# Shaping a minibinder against the surface of CheW

A proline that follows two glycines gives one loop of this target its character: with no side chains on the glycines, a binder can come right up to the backbone and the proline ring. The target is CheW, a purine-binding chemotaxis protein from Myxococcaceae, possibly represented here by a single domain. All structures and changes in binding described here came from computer prediction, with nothing measured at the bench.

Target sequence: MMNAGTQVRAEPYLHFVVGGEHYAAPSARVAEVVPEAHVEPVRDAPPHVRGVLVQEGHPVPVVDLSRLLGQALRTVKARPTVVVAQVQCCGEPLRLGLAVDGVGGPLELSSRDVVPAPSFGAAVPVDFLVGMGRHGEGLVLLMDVERVLSEPQLHTALKLVSGSGPSHRS

Starting binder, 81 residues: PSVEVEVNRDPRGNVEYVMVKVDGYTFLIEVKVERRRGRRVYRFNVLTWTPDNRAIRKRDAPPEYLRVVEEVIEALRRALQ

Co-folded model of the target and the binder:
Amino acid sequence: MMNAGTQVRAEPYLHFVVGGEHYAAPSARVAEVVPEAHVEPVRDAPPHVRGVLVQEGHPVPVVDLSRLLGQALRTVKARPTVVVAQVQCCGEPLRLGLAVDGVGGPLELSSRDVVPAPSFGAAVPVDFLVGMGRHGEGLVLLMDVERVLSEPQLHTALKLVSGSGPSHRS
Amino acid sequence: PSVEVEVNRDPRGNVEYVMVKVDGYTFLIEVKVERRRGRRVYRFNVLTWTPDNRAIRKRDAPPEYLRVVEEVIEALRRALQ
Repeated sequence: MMNAGTQVRAEPYLHFVVGGEHYAAPSARVAEVVPEAHVEPVRDAPPHVRGVLVQEGHPVPVVDLSRLLGQALRTVKARPTVVVAQVQCCGEPLRLGLAVDGVGGPLELSSRDVVPAPSFGAAVPVDFLVGMGRHGEGLVLLMDVERVLSEPQLHTALKLVSGSGPSHRS
Repeated sequence: PSVEVEVNRDPRGNVEYVMVKVDGYTFLIEVKVERRRGRRVYRFNVLTWTPDNRAIRKRDAPPEYLRVVEEVIEALRRALQ
């Protein structure tokens, strides 16, 4: 069946910045953006786990995207911007906080704006970057938030933040 | 107040998201479908930007603009029932 007048459908993305590089992820995977978030450090956390953000009484692990992207170490802001992503782990919806340097304005991309990179992961050491999007005259790297942590890493991060909290022993 | 509402649908015609602009503030309303006891339940997630494109929490937006957003959400609930 021919679709006369079919228009390429735009989808909304969240535009964010880490280490001076521009990224985007589908807005449908974003539960909240928390500017100046209070992230409580967690004892014995891996280097990429920054701590815990409590969201409506539930602990959310927060990871440092700059570490996961292999960027140089830098001074950590006391209250970072956290993008709270909704991911799946073993068929369960879970939340993962992504510490970023900033969040840009709303961004809509159509399939004409996207260049998939089938070999992109092989050329770049992080496999959660899955393509590029055209944004004005510049480009953003497209991030698959479901791949930022493997299932074992996500499970470990969840256990760390669920068992962390101060305990009083008298 | 200047209000613009844009309804965006997936290829099946289901509402996927709604963009609401109120005096330069942008509210992206994502429509989510969940199943509870075999029934479809609609949930709405809202991302909010100031006129200068700073992301903020929804609760930090001006209350009169939040009232507009809530009216849109209620209209969506009625339309999706």

The binder faced the target with a four-stranded sheet and adjoining loops. Each trial made substitutions in the best design so far, called the parent sequence.

## The Ser27 helix and the Arg9 loop

Trial 1 made E30L on the binder's third strand, where Glu30 rested against Ser27 and Ala28 in a target helix. The variant underperformed in silico and was dropped. Leucine touched only Ser27, and probably made a poor partner for it because it cannot hydrogen bond with the hydroxyl.

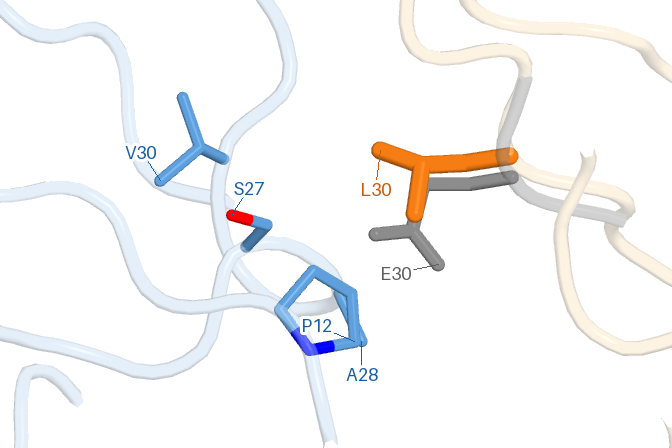
E30L near target Pro12, Ser27, Ala28 and Val30, with the old side chain gray, the new one orange and target residues blue. Throughout, dashed lines are the polar contacts of just the one model drawn; the description keeps to bonds found in a majority of the models.

In trial 2, D10Q replaced a binder loop aspartate that only grazed target Arg9. The result was about level with the parent sequence, which was retained. Glutamine grazed Arg9 too, suggesting that the negative charge contributed little in this background.

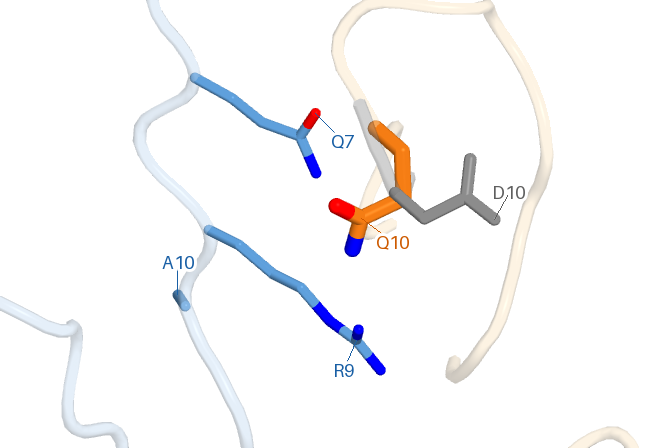
D10Q near target Gln7, Arg9 and Ala10, with the old binder superimposed on the new pose.

Trial 3 tried E30N, again replacing the glutamate against target Ser27 and Ala28. It outperformed the parent sequence in silico and took its place. Asn30 hydrogen bonded to both the side chain and the backbone of Ser27. A short, neutral amide apparently fitted here better than glutamate or leucine, even though binder Asn45 lost its bonds to the backbone of target Val30 and Ala31.

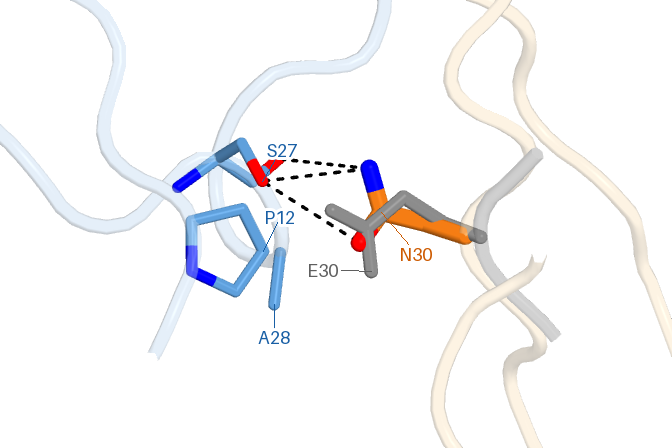
E30N beside target Pro12, Ser27 and Ala28.

Trial 4 exchanged that asparagine, with its two bonds to target Ser27, through N30P. The design underperformed badly in silico, so Asn30 stayed. Proline lay against target Ser27 and Ala28 but made neither bond. Lacking a backbone NH, it may also have disturbed the binder's strand.

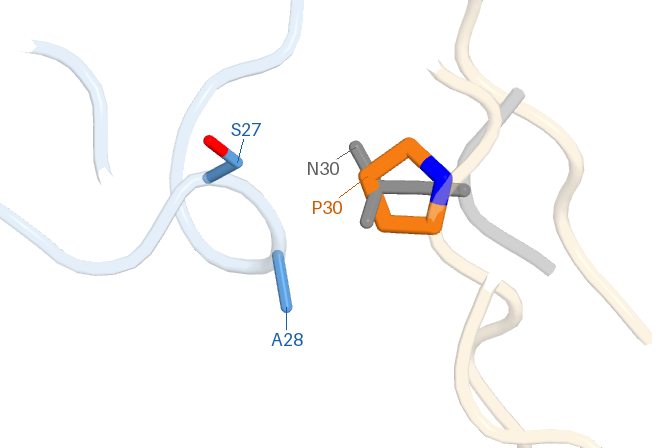
N30P beside target Ser27 and Ala28.

Trial 5 combined L28N/A55Y. Binder Leu28 had leaned on target Pro12, and Ala55, in a loop, on target Val33 and Val103. The pair underperformed by a wide margin in silico and was discarded. Tyr55 kept both contacts and added a bond to the Val33 backbone. Asn28 still touched Pro12 and bonded to target Ser27, while binder Asn30 lost both of its bonds there. Competition for the serine is a plausible explanation, but the tyrosine's bulk could also have mattered.

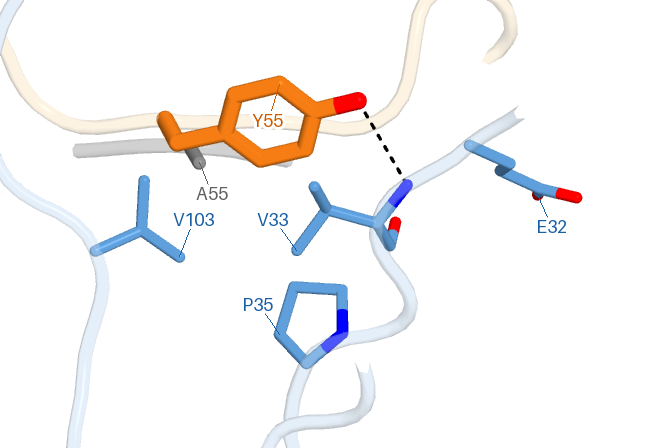
A55Y among target Glu32, Val33, Pro35 and Val103.

## The Gln86 patch and the flanking loops

Trial 6 introduced K32R/E34Y farther along the binder's third strand. Lys32 had bonded to the backbone of target Ala28, while Glu34 had no stable contact. This design outperformed in silico and became the parent sequence. Arg32 preserved the backbone bond, despite lying near the positive target Arg29. Tyr34 hydrogen bonded to target Gln86 and rested on Pro93, a natural pairing for a hydroxyl and an aromatic ring. The added contact offers a likely reason, though neither substitution was tested alone.

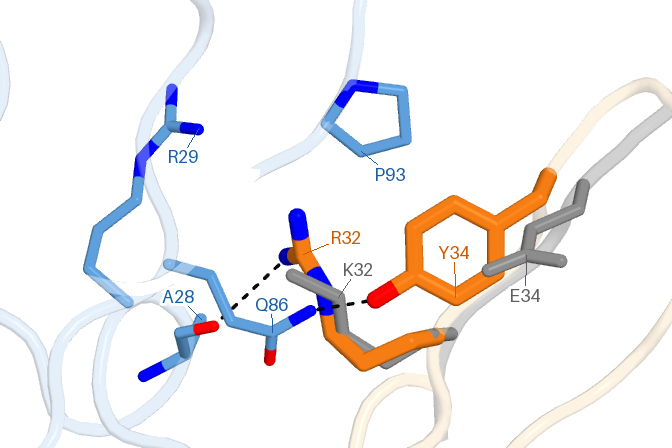
K32R/E34Y with target Ala28, Arg29, Gln86 and Pro93.

Trial 7 repeated D10Q in this background, where binder Asp10 still just brushed target Arg9. This time it underperformed in silico and was not kept. Gln10 made no lasting contact. A weak attraction to the arginine may have been lost, but the contacts do not explain why this mattered here and not in trial 2.

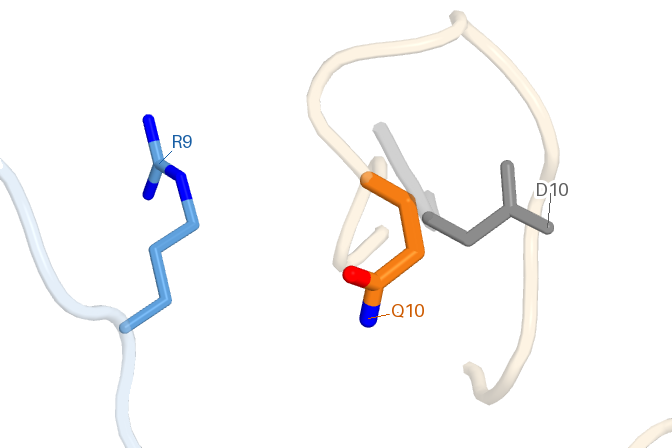
D10Q near target Arg9.

Trial 8 paired N53E/L80D. Asn53, in a binder loop, had touched target Gly105, and Leu80, in the binder's helix, had no regular contact. The pair outperformed in silico, and both substitutions entered the parent sequence. Glu53 lay across target Gly105 and Pro106, while Asp80 stayed off the interface. The longer side chain may have covered the loop better, although an indirect effect of Asp80 cannot be excluded.

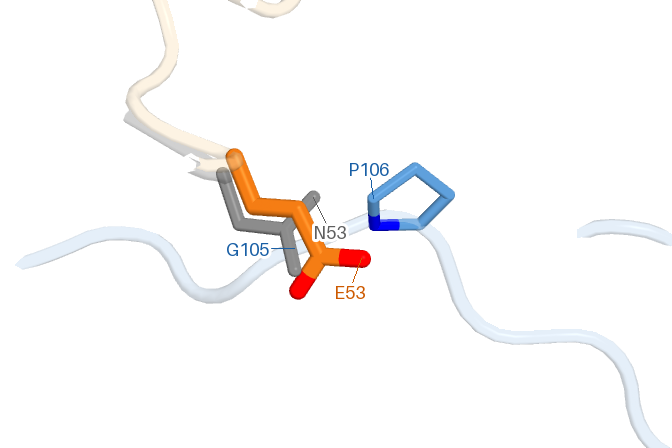
N53E beside target Gly105 and Pro106.

## The fourth strand and its surroundings

Trial 9 made L47F on the binder's fourth strand, where leucine sat against target Val30 and Glu32. In silico, it underperformed heavily, and leucine was retained. Phenylalanine additionally reached target Leu14 and Val33, but binder Tyr34 lost both Gln86 and Pro93 on the target. The larger ring may have shifted the sheet, gaining local contact at the expense of the fit elsewhere.

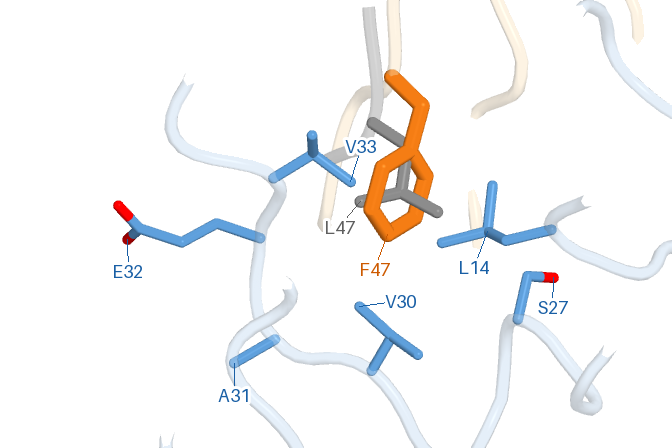
L47F among target Leu14, Ser27, Val30, Ala31, Glu32 and Val33.

In trial 10, V5I/D10Q changed a first-strand binder valine with no stable target contact, along with the aspartate that skimmed target Arg9. The variant underperformed in silico and was set aside. Ile5 stayed clear of the target and Gln10 still skimmed Arg9, yet binder Tyr34 again lost both partners. The local contacts do not account for that distant change.

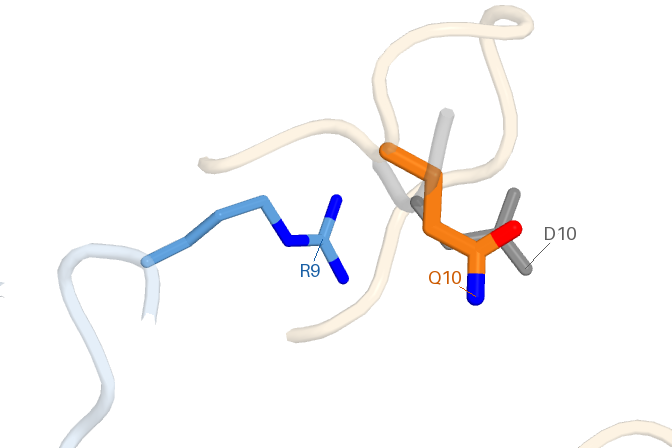
D10Q, from V5I/D10Q, near target Arg9.

Trial 11 tested W49F/E53P. Binder Trp49 had bonded to the backbone of target Gly104 and, like Glu53, lain on Gly105 and Pro106. The design underperformed sharply in silico, leaving the parent sequence unchanged. Phe49 touched all three residues and target Leu14 but made no hydrogen bond, having no counterpart to the indole NH. Pro53 touched only Gly105, and binder Tyr34 lost its contacts. Either the missing bond or a stiffened binder loop could have contributed.

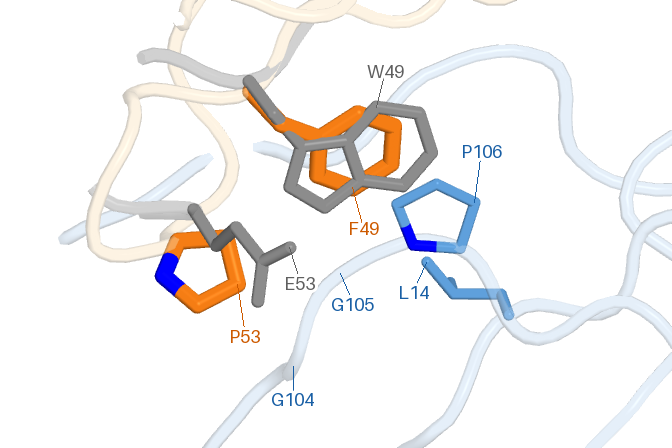
W49F/E53P with target Leu14, Gly104, Gly105 and Pro106.

Trial 12 brought in L28F/R43H. Binder Leu28 had rested on target Pro12, and Arg43, on the fourth strand, had been close to the like-charged target Arg95. The pair underperformed greatly in silico and was rejected. His43 had no lasting contact, and any relief of repulsion was evidently not enough. Phe28 touched both Pro12 and target Ser27, and binder Asn30 lost its bond to the serine side chain, which suggests crowding.

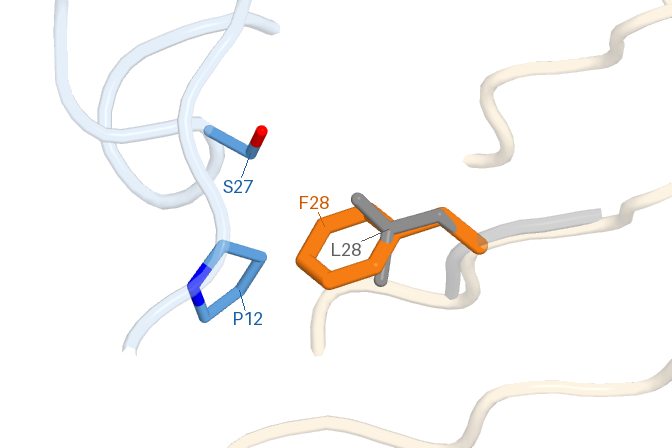
L28F beside target Pro12 and Ser27.

## The third strand and the residues around it

Trial 13 made Y25W at a third-strand binder position with no stable target contact. It underperformed in silico, so tyrosine stayed. Trp25 made no contact either. Binder Ala55 regained a touch on target Val33, while Tyr34 lost its bond to target Gln86. Any effect was presumably indirect, perhaps through the binder's own packing.

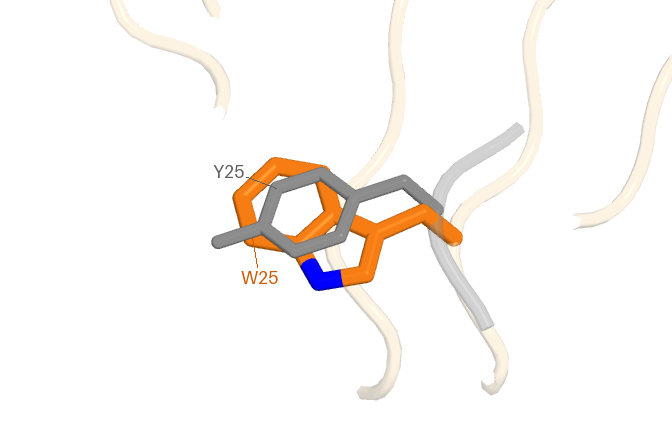
Y25W, with no target residue near enough to be drawn.

Trial 14 used L28E/A55F, replacing the binder leucine on target Pro12 and the alanine on target Val103. This variant fell far behind, underperforming in silico, and was not carried forward. Phe55 spread over target Val33, Pro35 and Val103. Glu28 kept the Pro12 contact and bonded to target Ser27, while binder Asn30 lost both bonds to it. The pattern echoed trial 5, but again an aromatic at binder position 55 came along, so the causes cannot be separated.

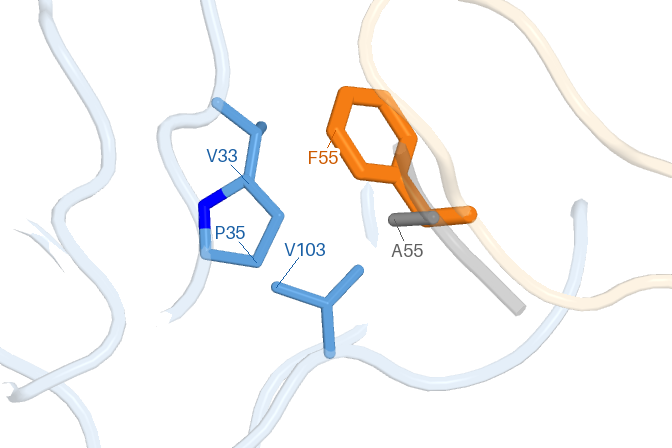
A55F among target Val33, Pro35 and Val103.

Trial 15 combined E16R/W49Y. Glu16, on the binder's second strand, had begun with a salt bridge to target Arg9 but by now hardly touched it; Trp49 lay on target Gly105 and Pro106 and bonded to the Gly104 backbone. The pair underperformed in silico and was dropped. Arg16 formed a salt bridge with target Glu11, and binder Arg43 one with target Glu56. Tyr49 stayed on the loop without the Gly104 bond, and binder Asn30 lost a bond to target Ser27. Those losses may have outweighed the new charge pairs.

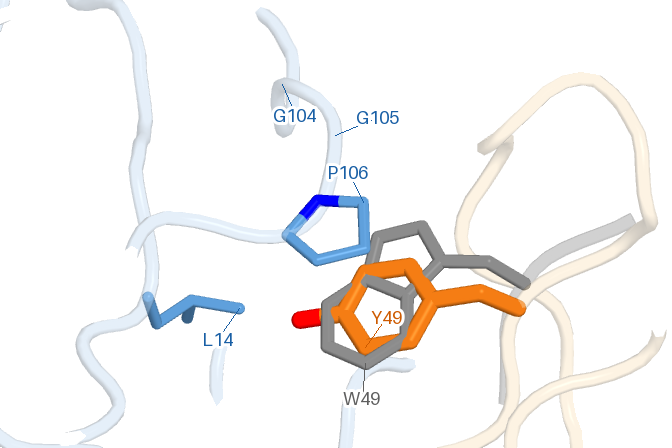
W49Y with target Leu14, Gly104, Gly105 and Pro106.

Trial 16 made Y34R/L47Y, removing the binder tyrosine at target Gln86 and Pro93 and the leucine on target Val30 and Glu32. It underperformed severely in silico and was discarded. The prediction gave no reliable arrangement of the two proteins, so no new contacts could be assigned. Trial 9 suggests that a ring at binder position 47 was at least part of the problem.

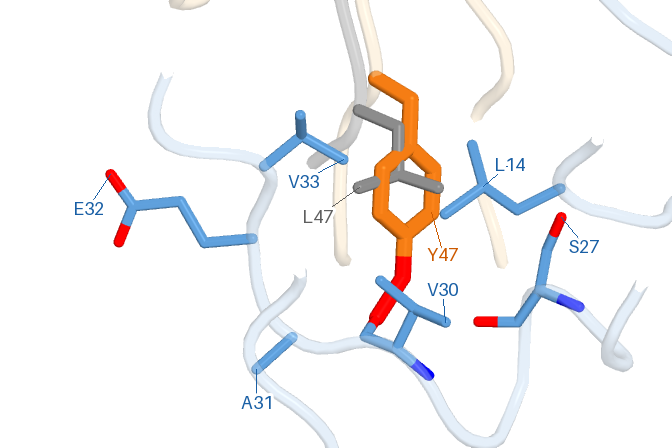
L47Y with target Leu14, Ser27, Val30, Ala31, Glu32 and Val33.

In trial 17, Y34L/N45K replaced two binder residues that hydrogen bonded to target Gln86; Tyr34 also touched target Pro93, and Asn45 target Ala31. The design underperformed drastically in silico, and the parent sequence stood. The model again could not place the binder with confidence. Losing both partners of Gln86 is a possible cause, as is bringing lysine toward target Arg95.

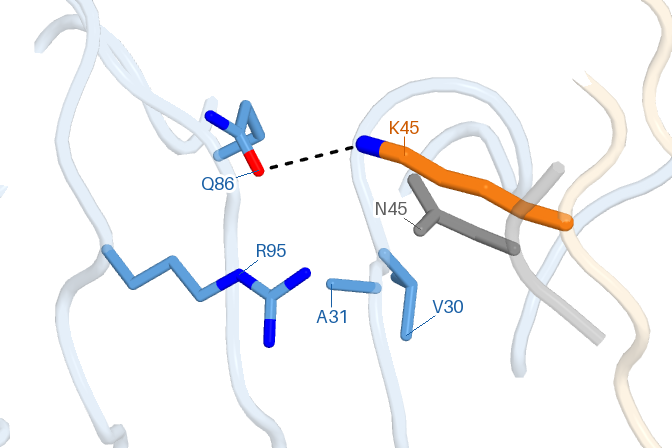
N45K with target Val30, Ala31, Gln86 and Arg95.

Trial 18 made R35M at a third-strand binder position without a persistent target contact. It performed about the same in silico and was not adopted. Met35 also stayed off the target, consistent with a minor role, although binder Tyr34 lost its contact with target Pro93.

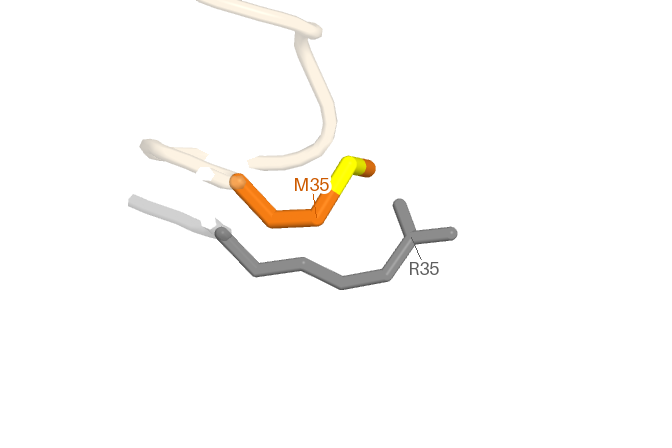
R35M, with no target residue close enough to appear.

## What this surface wants from a binder

The best design was the parent sequence from trial 8, carrying E30N/K32R/E34Y/N53E/L80D. It outperformed the starting binder by a large margin in silico, with a confidently predicted interface.

Best binder sequence: PSVEVEVNRDPRGNVEYVMVKVDGYTFLINVRVYRRRGRRVYRFNVLTWTPDERAIRKRDAPPEYLRVVEEVIEALRRADQ

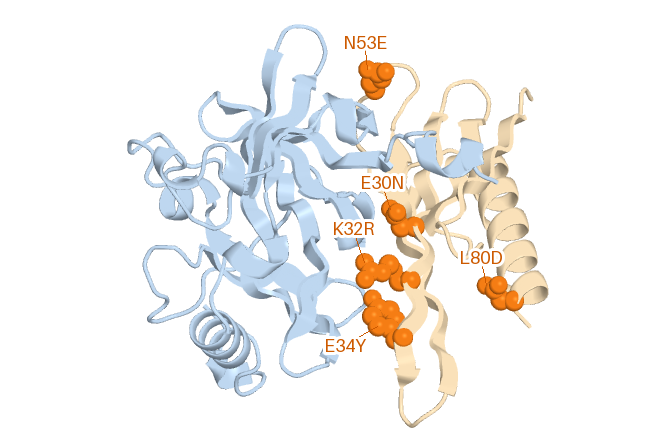
The whole final complex, with the target pale blue, the binder pale orange and side chains that differ from the start as orange spheres.

The predictions favor well-placed hydrogen bonds surrounded by side chains of modest bulk. The clearest preference was for asparagine at binder position 30, bonding twice to target Ser27. The favored design also had arginine at 32 reaching the target's Ala28 backbone, and Tyr34 and Asn45 sharing target Gln86. At the target's glycine-rich loop, it used tryptophan at binder position 49 to bond to Gly104, with Glu53 helping to cover Gly105 and Pro106. These choices rest on trials with paired substitutions, so their individual value is less certain.

For nonpolar contact, the predictions favor leucine at binder position 47 against target Val30 and Glu32 and, more tentatively, Leu28 on target Pro12 and a small Ala55 on target Val103. Binder Tyr17 also rested on Pro12, and the two Arg9 residues shared a backbone bond, though neither binder position was varied.

The modelled results argue against leucine or proline at binder position 30, aromatic rings at 47 and probably 55, and side chains at 28 that crowd or compete for target Ser27. Extra contacts repeatedly failed to improve predicted binding when the bonds to target Ser27, Gln86 or Gly104 were lost along the way.